Variants of a minibinder against MraZ

The target was the bacterial transcriptional regulator MraZ, with this sequence: MGKNVIIVGECGDNSHNYIMKEEKINISFTGEYYNSLDSKSRLSIPAKFRKALDPINDRTFVLTRGFDKCLLLYPVSEWSKVEEQLSFLSSMKGRHRNFIRSIVRHASYLQYDSQGRVIIPENLCRYAEIEKEIAVIGVIKKIELWSPSILNDFDSDSEDLNEFEDLADEISF

The starting design was a 63-residue minibinder: SAGELLYELMDRFPQVDPMVLLELVNAFKDGDVPGFIRMFKRASKVLTEEEQKELIEIVKKYQ

Predicted complex (target, then binder):
Amino acid sequence: MGKNVIIVGECGDNSHNYIMKEEKINISFTGEYYNSLDSKSRLSIPAKFRKALDPINDRTFVLTRGFDKCLLLYPVSEWSKVEEQLSFLSSMKGRHRNFIRSIVRHASYLQYDSQGRVIIPENLCRYAEIEKEIAVIGVIKKIELWSPSILNDFDSDSEDLNEFEDLADEISF
Amino acid sequence: SAGELLYELMDRFPQVDPMVLLELVNAFKDGDVPGFIRMFKRASKVLTEEEQKELIEIVKKYQ
């Protein structure tokens, strides 16, 4: 079985609650929600997404710059996969190192509060051109955050996907 | 490895946003077919039909 091994520690009592667990990643975020930043730049994470977040992630996401002016909100466990890829690239020079730097420099660990809210850093809001409303979209293993107007522009540019599906069918997933 | 695939794709297709390639590789590794198709479509906006097929052939080397 090709499973990730994650060390899970439960500290703070009189028992040895450290458990080495084989983790099957079963996180699944689905659905599209529209929420607004409040006066303190906090975004309410949809309850469905909070329930879908594996408890090992301890209510924590990593928020990064994404493609096409979106932001990507990864569970910490999914971010560790990104970090492995970046580690491989870190030995390279030139544009690969610049890519790594741009992601790492702007990545933020965000833990939602008791009301399910996270503070969105201002620099990331500027990157994504987010002023107040945010489209919060589940994309299975992670969440995308979009300015609604930018998302709408992308949706209006949609093309027939059949050609791409045919090519992707050649791959054994 | 996923890192090797990402490196190869970034080297071969410098015109593609490396974040799109990263997400494409993650979807491939996770068996996320809809996610892979979404990212492949985005990458394809700057690829010729021949390059699209070439990208798929590269990915197939890592399956």

Nothing was measured in a lab: the structures are predictions, and each effect was judged by a computed score.

The first variant made the binder mutations G3->D/P18->A. G3 had only grazed target Q85 and F88, and P18, in helix 2, had rested on target F99. The variant was predicted to bind about as well as the start, which remained the baseline. The aspartate settled against Q85 and F88 and the alanine still reached F99, so the proline ring was probably not essential.

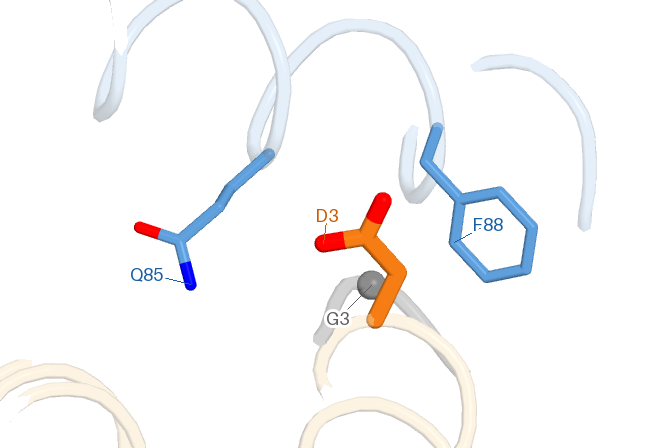
G3->D beside target Q85 and F88, with the old side chain gray, the new one orange and the target's residues blue. In every panel, a dashed line is a polar contact in that particular model; the text counts only contacts that most of the models share.

V33->L/V59->I enlarged a valine in helix 3 that touched target F173 and another in helix 4 that touched target I171. The predicted effect was neutral, and neither mutation was kept. Each new side chain held the same partner, suggesting that valine already supplied the hydrophobic contact available there.

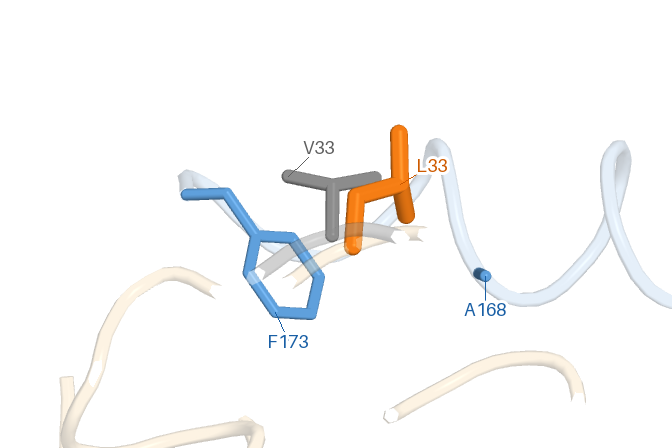
V33->L with target A168 and F173.

G3->M/Y7->V changed the glycine near target Q85 and F88, along with a helix 1 tyrosine that lay across target F88, L89, M92 and H96. This variant was predicted to bind worse and was dropped. The methionine met Q85, F88 and L89, but the valine scarcely reached L89, and binder E4 and M10 lost their respective contacts with F88 and L89. Either the missing ring or added bulk at position 3 may have unsettled helix 1.

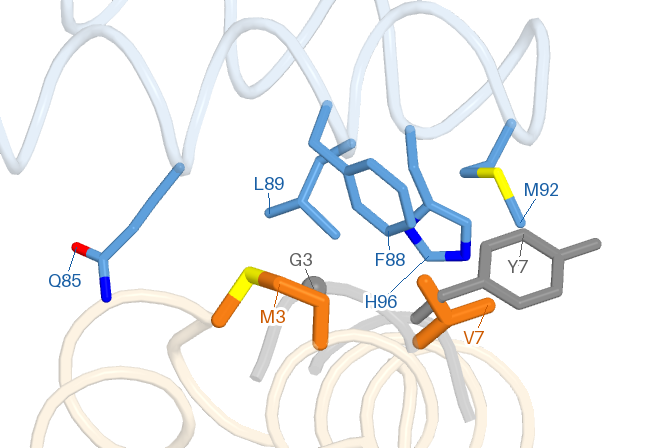
Y7->V and G3->M among target Q85, F88, L89, M92 and H96.

In L6->H/P18->L, the helix 1 leucine had sat against target Q85 and L89, and the proline against target F99. The pair was computed to be unfavorable, so the baseline stood. The histidine hydrogen-bonded to Q85 and touched L89, and both new residues contacted F99, while binder L22 lost its hold on that ring. Crowding around F99 is a plausible cause.

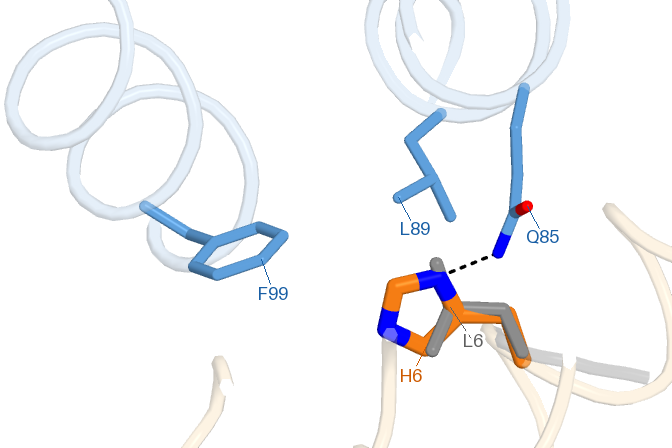
L6->H with target Q85, L89 and F99.

E4->D/K41->T shortened a helix 1 glutamate that leaned on target F88 and a helix 3 lysine that ran along target L161 and F164. By the score it was level with the baseline, which stayed in place. The aspartate had no lasting partner and the threonine kept only F164, which binder Q52 now touched too. The lost contacts may have been minor, or offset by the new one.

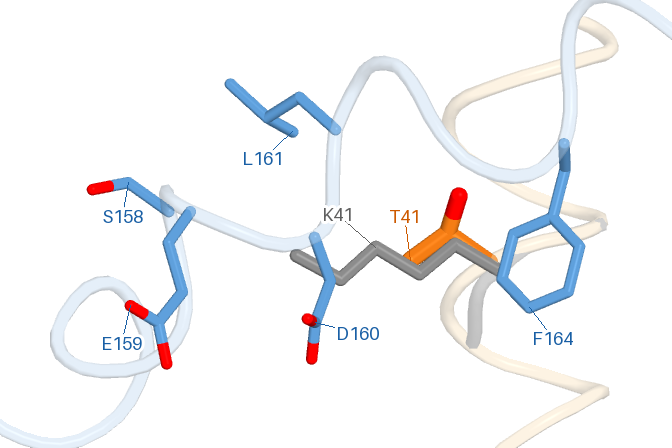
K41->T near target S158, E159, D160, L161 and F164.

E4->M/R42->M/K60->H replaced three charged residues. E4 had touched target F88. R42, in helix 3, had contacted target F67 and F154 and formed a salt bridge with target D68, while K60, in helix 4, had paired with target E170. Predicted binding was essentially unchanged, and the variant was set aside. The methionines preserved the aromatic contacts, whereas the histidine only brushed the target. Neither salt bridge appeared indispensable.

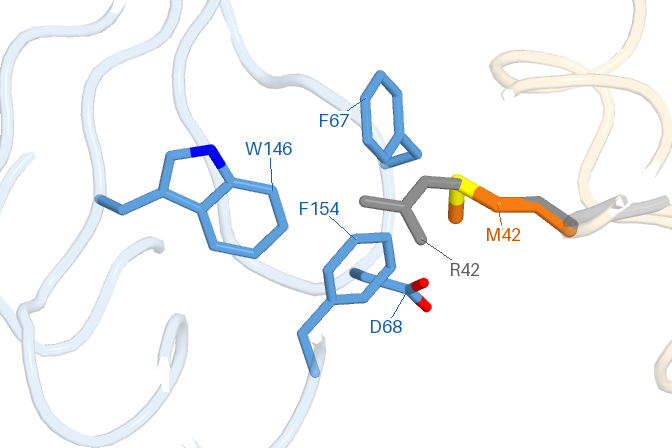
R42->M with target F67, D68, W146 and F154.

L6->W/M10->D/F40->K altered three hydrophobic residues. L6 had touched target Q85 and L89, M10 in helix 1 had nestled among target L89, H96 and F99, and F40 in helix 3 had met target F164 and L167. The variant was predicted to bind far worse and was discarded. The tryptophan added target L86, the aspartate made polar bonds to target R95 and H96 but left L89 and F99, and the lysine found no stable partner. Putting charges where nonpolar side chains had covered the target probably cost a good deal, though the tryptophan's bulk may have contributed.

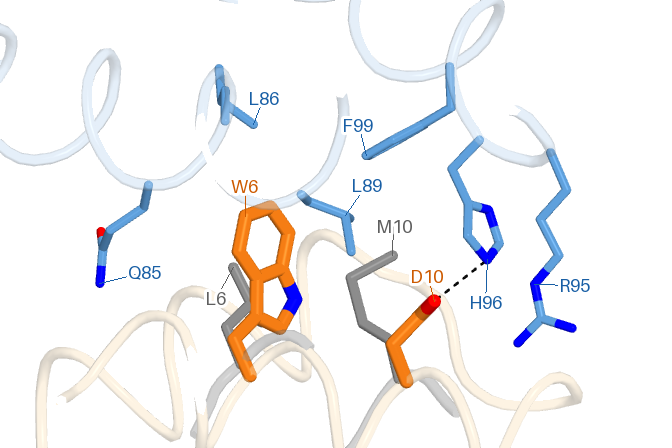
M10->D and L6->W among target Q85, L86, L89, R95, H96 and F99.

Y7->E/F40->A removed the ring spanning target F88, L89, M92 and H96 and the ring on target F164 and L167. The computed effect was negligible, and the baseline was retained. The glutamate kept only L89 and the alanine only F164, while binder D11 moved from target R95 to target K93 and H96. Those new polar bonds may have compensated, but neither ring seemed strictly required.

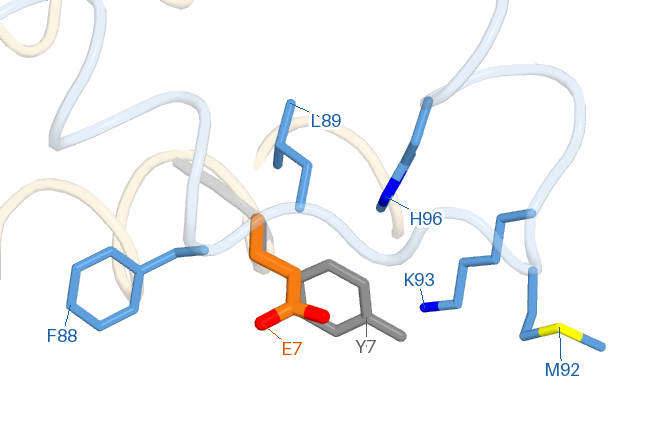
Y7->E with target F88, L89, M92, K93 and H96.

Next came F36->V/K53->Y/I56->W. In helix 3, F36 had contacted target A168, I171 and F173. In helix 4, K53 had skimmed target L167, and I56 had rested on L167 and I171. The variant was neither superior nor inferior by the score and was not adopted. The valine retained just I171, the tyrosine made no consistent contact, and the tryptophan added a hydrogen bond to target E170. A gain at position 56 may have balanced a loss at 36.

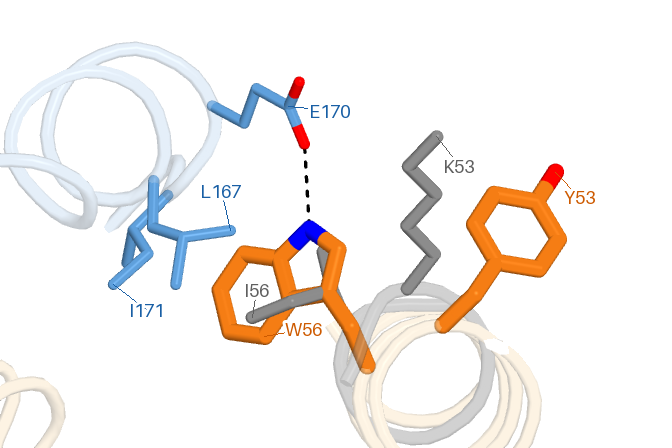
I56->W and K53->Y beside target L167, E170 and I171.

L6->Q/P14->D/E23->Y changed the leucine on target Q85 and L89, a loop proline at the edge of target R95, and a helix 2 glutamate. That glutamate had touched target F67 and L72, with a hydrogen bond to target Y74 and a salt bridge to target K142. Predicted binding hardly moved, leaving the baseline as it was. The glutamine hydrogen-bonded to Q85 and kept L89, and the aspartate had no regular partner. The tyrosine stayed on F67 and L72 and bonded to the backbone of target R65, apparently an even exchange.

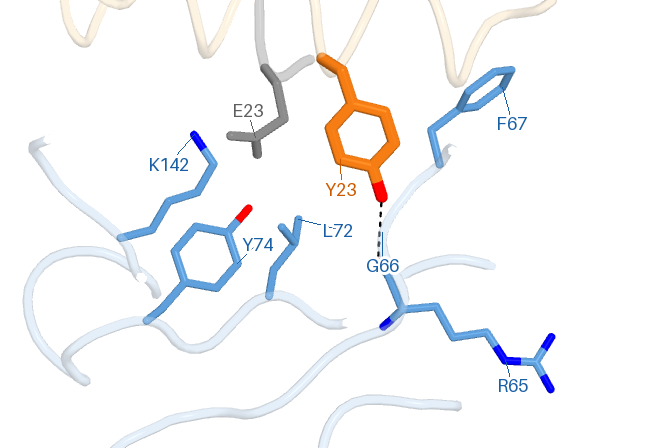
E23->Y with target R65, G66, F67, L72, Y74 and K142.

L5->E/E49->R involved residues in helices 1 and 4 that had no persistent contact with the target. The predicted effect was positive, and this variant became the baseline. Neither new side chain engaged the target steadily either. Elsewhere, binder A2 gained target E84 and binder D30 gained target K141, while binder V20 and R42 lost target F67. The contacts do not explain the gain, although a positive charge at position 49 might suit the acidic stretch around target E163.

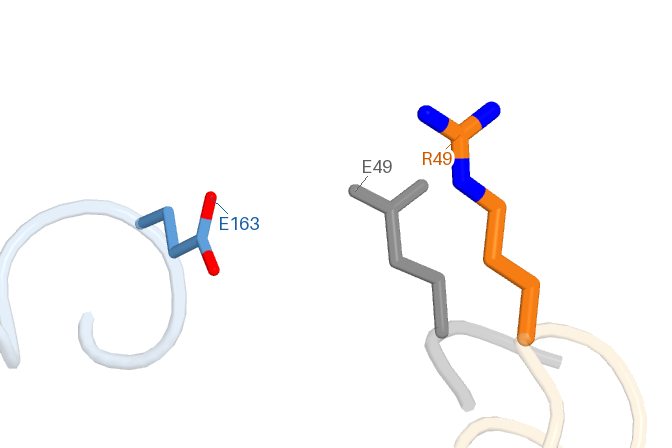
E49->R and target E163.

G3->Y/M10->D replaced the glycine that skirted target Q85, F88 and L89 and the methionine seated on target L89, H96 and F99. It was predicted to weaken binding and was not kept. The tyrosine hydrogen-bonded to target E84 and lay against Q85 and F88. The aspartate formed salt bridges with target K93 and R95 but no longer reached F99. The added polar bonds apparently could not pay for a charge in a hydrophobic site, bulk at position 3, or both.

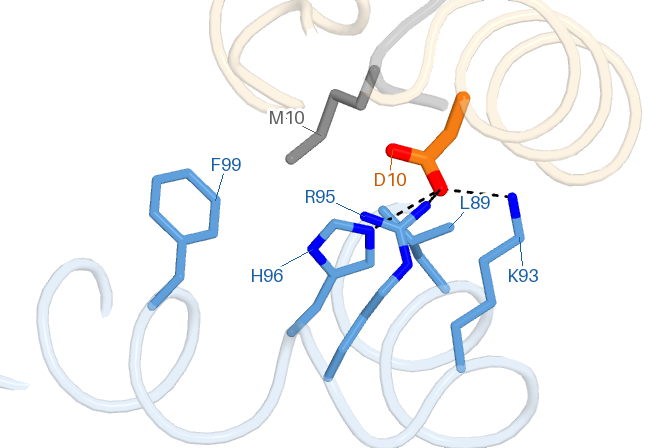
M10->D among target L89, K93, R95, H96 and F99.

G3->M/E23->I changed the same glycine and the glutamate that touched target F67 and L72 and paired with target K142. The combination was computed to be strongly unfavorable, and the baseline held. The methionine lay on target Q85 and F88, the isoleucine kept only F67, and binder A2 and Y7 lost target E84 and H96, respectively. A large residue at position 3 may again have displaced helix 1, though its share could not be separated from the isoleucine's.

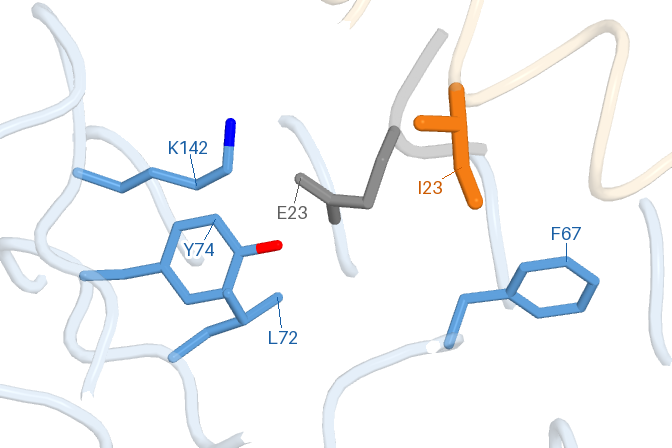
E23->I with target F67, L72, Y74 and K142.

In D11->H/D30->E/I37->M, the helix 1 aspartate had formed a salt bridge with target K93. D30, in helix 2, had touched target K141 and paired with target K142 while lying near target E78, and I37, in helix 3, had contacted target E165 and A168. The variant was inferior by the score and was dropped. The methionine kept the same partners, but both salt bridges vanished and the new glutamate remained close to E78. Repulsion without a balancing attraction may account for the decline.

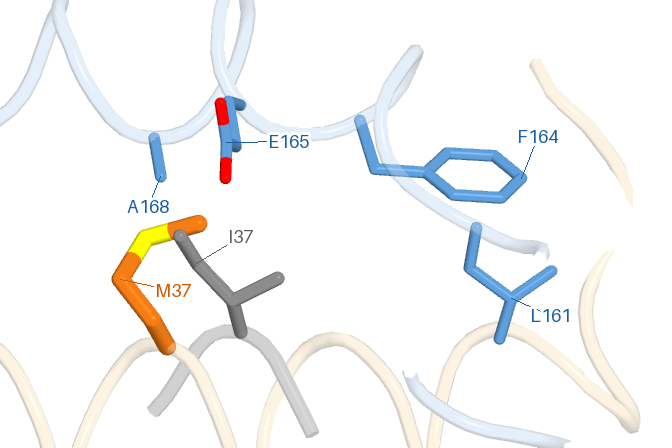
I37->M near target L161, F164, E165 and A168.

Y7->I/D11->W exchanged the tyrosine on target F88, L89, M92 and H96 and the aspartate paired with target K93. It was predicted to bind much like the baseline and was not carried forward. The isoleucine kept all of those tyrosine contacts except H96, and the tryptophan leaned on M92. Nonpolar contact seemed able to stand in for the salt bridge.

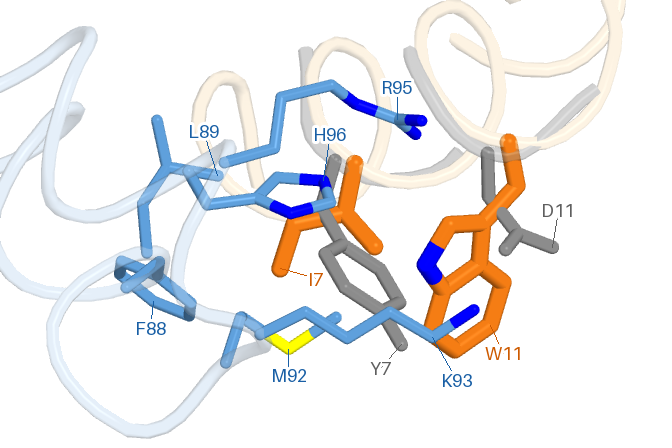
Y7->I and D11->W with target F88, L89, M92, K93, R95 and H96.

D17->N/E23->V neutralized a loop aspartate with no regular target partner and the glutamate that met target F67, L72 and K142. The pair was predicted to strengthen binding and became the baseline. The asparagine only grazed F67, and the valine touched F67 alone, so the contacts offer little explanation. Reduced negative charge near an acidic part of the target may have helped.

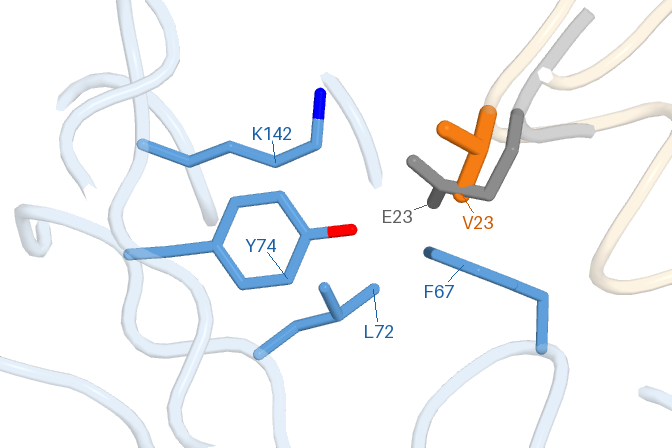
E23->V beside target F67, L72, Y74 and K142.

L22->F/V23->E/F36->Y restored the glutamate and changed two hydrophobic residues. In helix 2, L22 had touched target F99 and V23 target F67, while F36 had rested on target I171 and F173. This variant was predicted to bind better and took over as the baseline. The phenylalanine spanned target V82, F99 and I103, the glutamate touched target L72 and hydrogen-bonded to the backbone of F67, and the tyrosine kept I171 and F173. Fuller occupation of the hydrophobic patch by binder F22 is a likely reason, but no variant tested it alone.

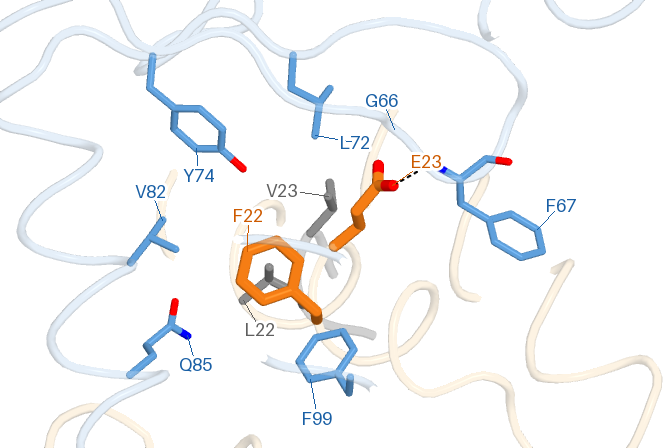
L22->F and V23->E among target G66, F67, L72, Y74, V82, Q85 and F99.

A2->K/G3->L/V33->I enlarged the loop alanine on target E84, the glycine near target Q85, F88 and L89, and the valine on target F173. The predicted effect was strongly negative, and the mutations were discarded. The lysine hardly reached Q85, the leucine pressed on Q85 and F88, and the isoleucine lost F173. Binder E4 and L6 also came away from F88 and L89, respectively, consistent with bulk at the N-terminus shifting helix 1.

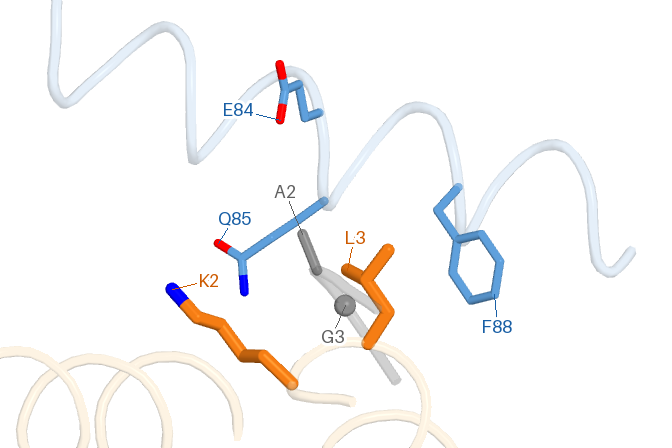
G3->L and A2->K with target E84, Q85 and F88.

E4->L/K53->I put hydrophobic side chains in place of the glutamate on target F88 and the lysine that now lay against target L167. The change was computed to be neutral, so the baseline was kept. Both new residues held the same partners, suggesting that the nonpolar stems of the charged side chains had served equally well.

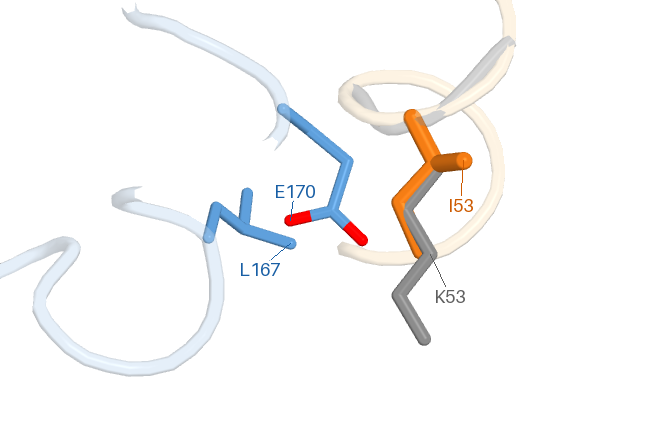
K53->I beside target L167 and E170.

The best design overall carried L5->E/D17->N/L22->F/F36->Y/E49->R, with position 23 back at its original glutamate, and was predicted to bind far better than the start. Its sequence was: SAGEELYELMDRFPQVNPMVLFELVNAFKDGDVPGYIRMFKRASKVLTREEQKELIEIVKKYQ

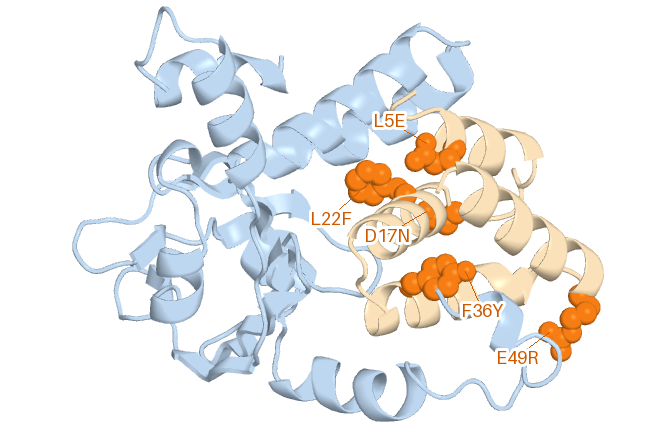
The whole final complex, with the target pale blue, the binder pale orange and the side chains that differ from the start as orange spheres.

The predictions favored a binder that covered two largely hydrophobic regions of MraZ. In the confidently modelled final interface, binder L6, Y7, M10, P18, M19 and F22 covered the first, formed by target V82, F88, L89, M92, F99 and I103, while binder N17, M19 and V20 met nearby target F67. The best arrangement had methionine at position 10 and phenylalanine at 22. Position 7 was more forgiving, since variants with isoleucine or glutamate there held level. Position 23 appeared in improved variants as both valine and glutamate.

The second region, target F164, L167, I171 and F173, was met by binder F28, V33, Y36, F40, K53 and I56. Nonpolar surface suited it, and side chains of quite different sizes were tolerated at 36, 40 and 56. Complementary charges lay around these patches: binder R38 paired with target D68 and E144, binder R42 with target D68, binder R49 with target D166, and binder D30 with target K142. The predictions thus leaned toward basic residues facing the target's acidic stretches and aspartate at 30, although the salt bridge at 42 could be spared.

The predictions also favored keeping position 3 small, since every variant with methionine, tyrosine or leucine there fell behind, while aspartate was tolerated. Aspartate at 10 and a ring at 6 likewise appeared only in variants predicted to bind worse, even though they made new contacts. All of these mutations came in combination, so they are patterns to avoid rather than isolated effects.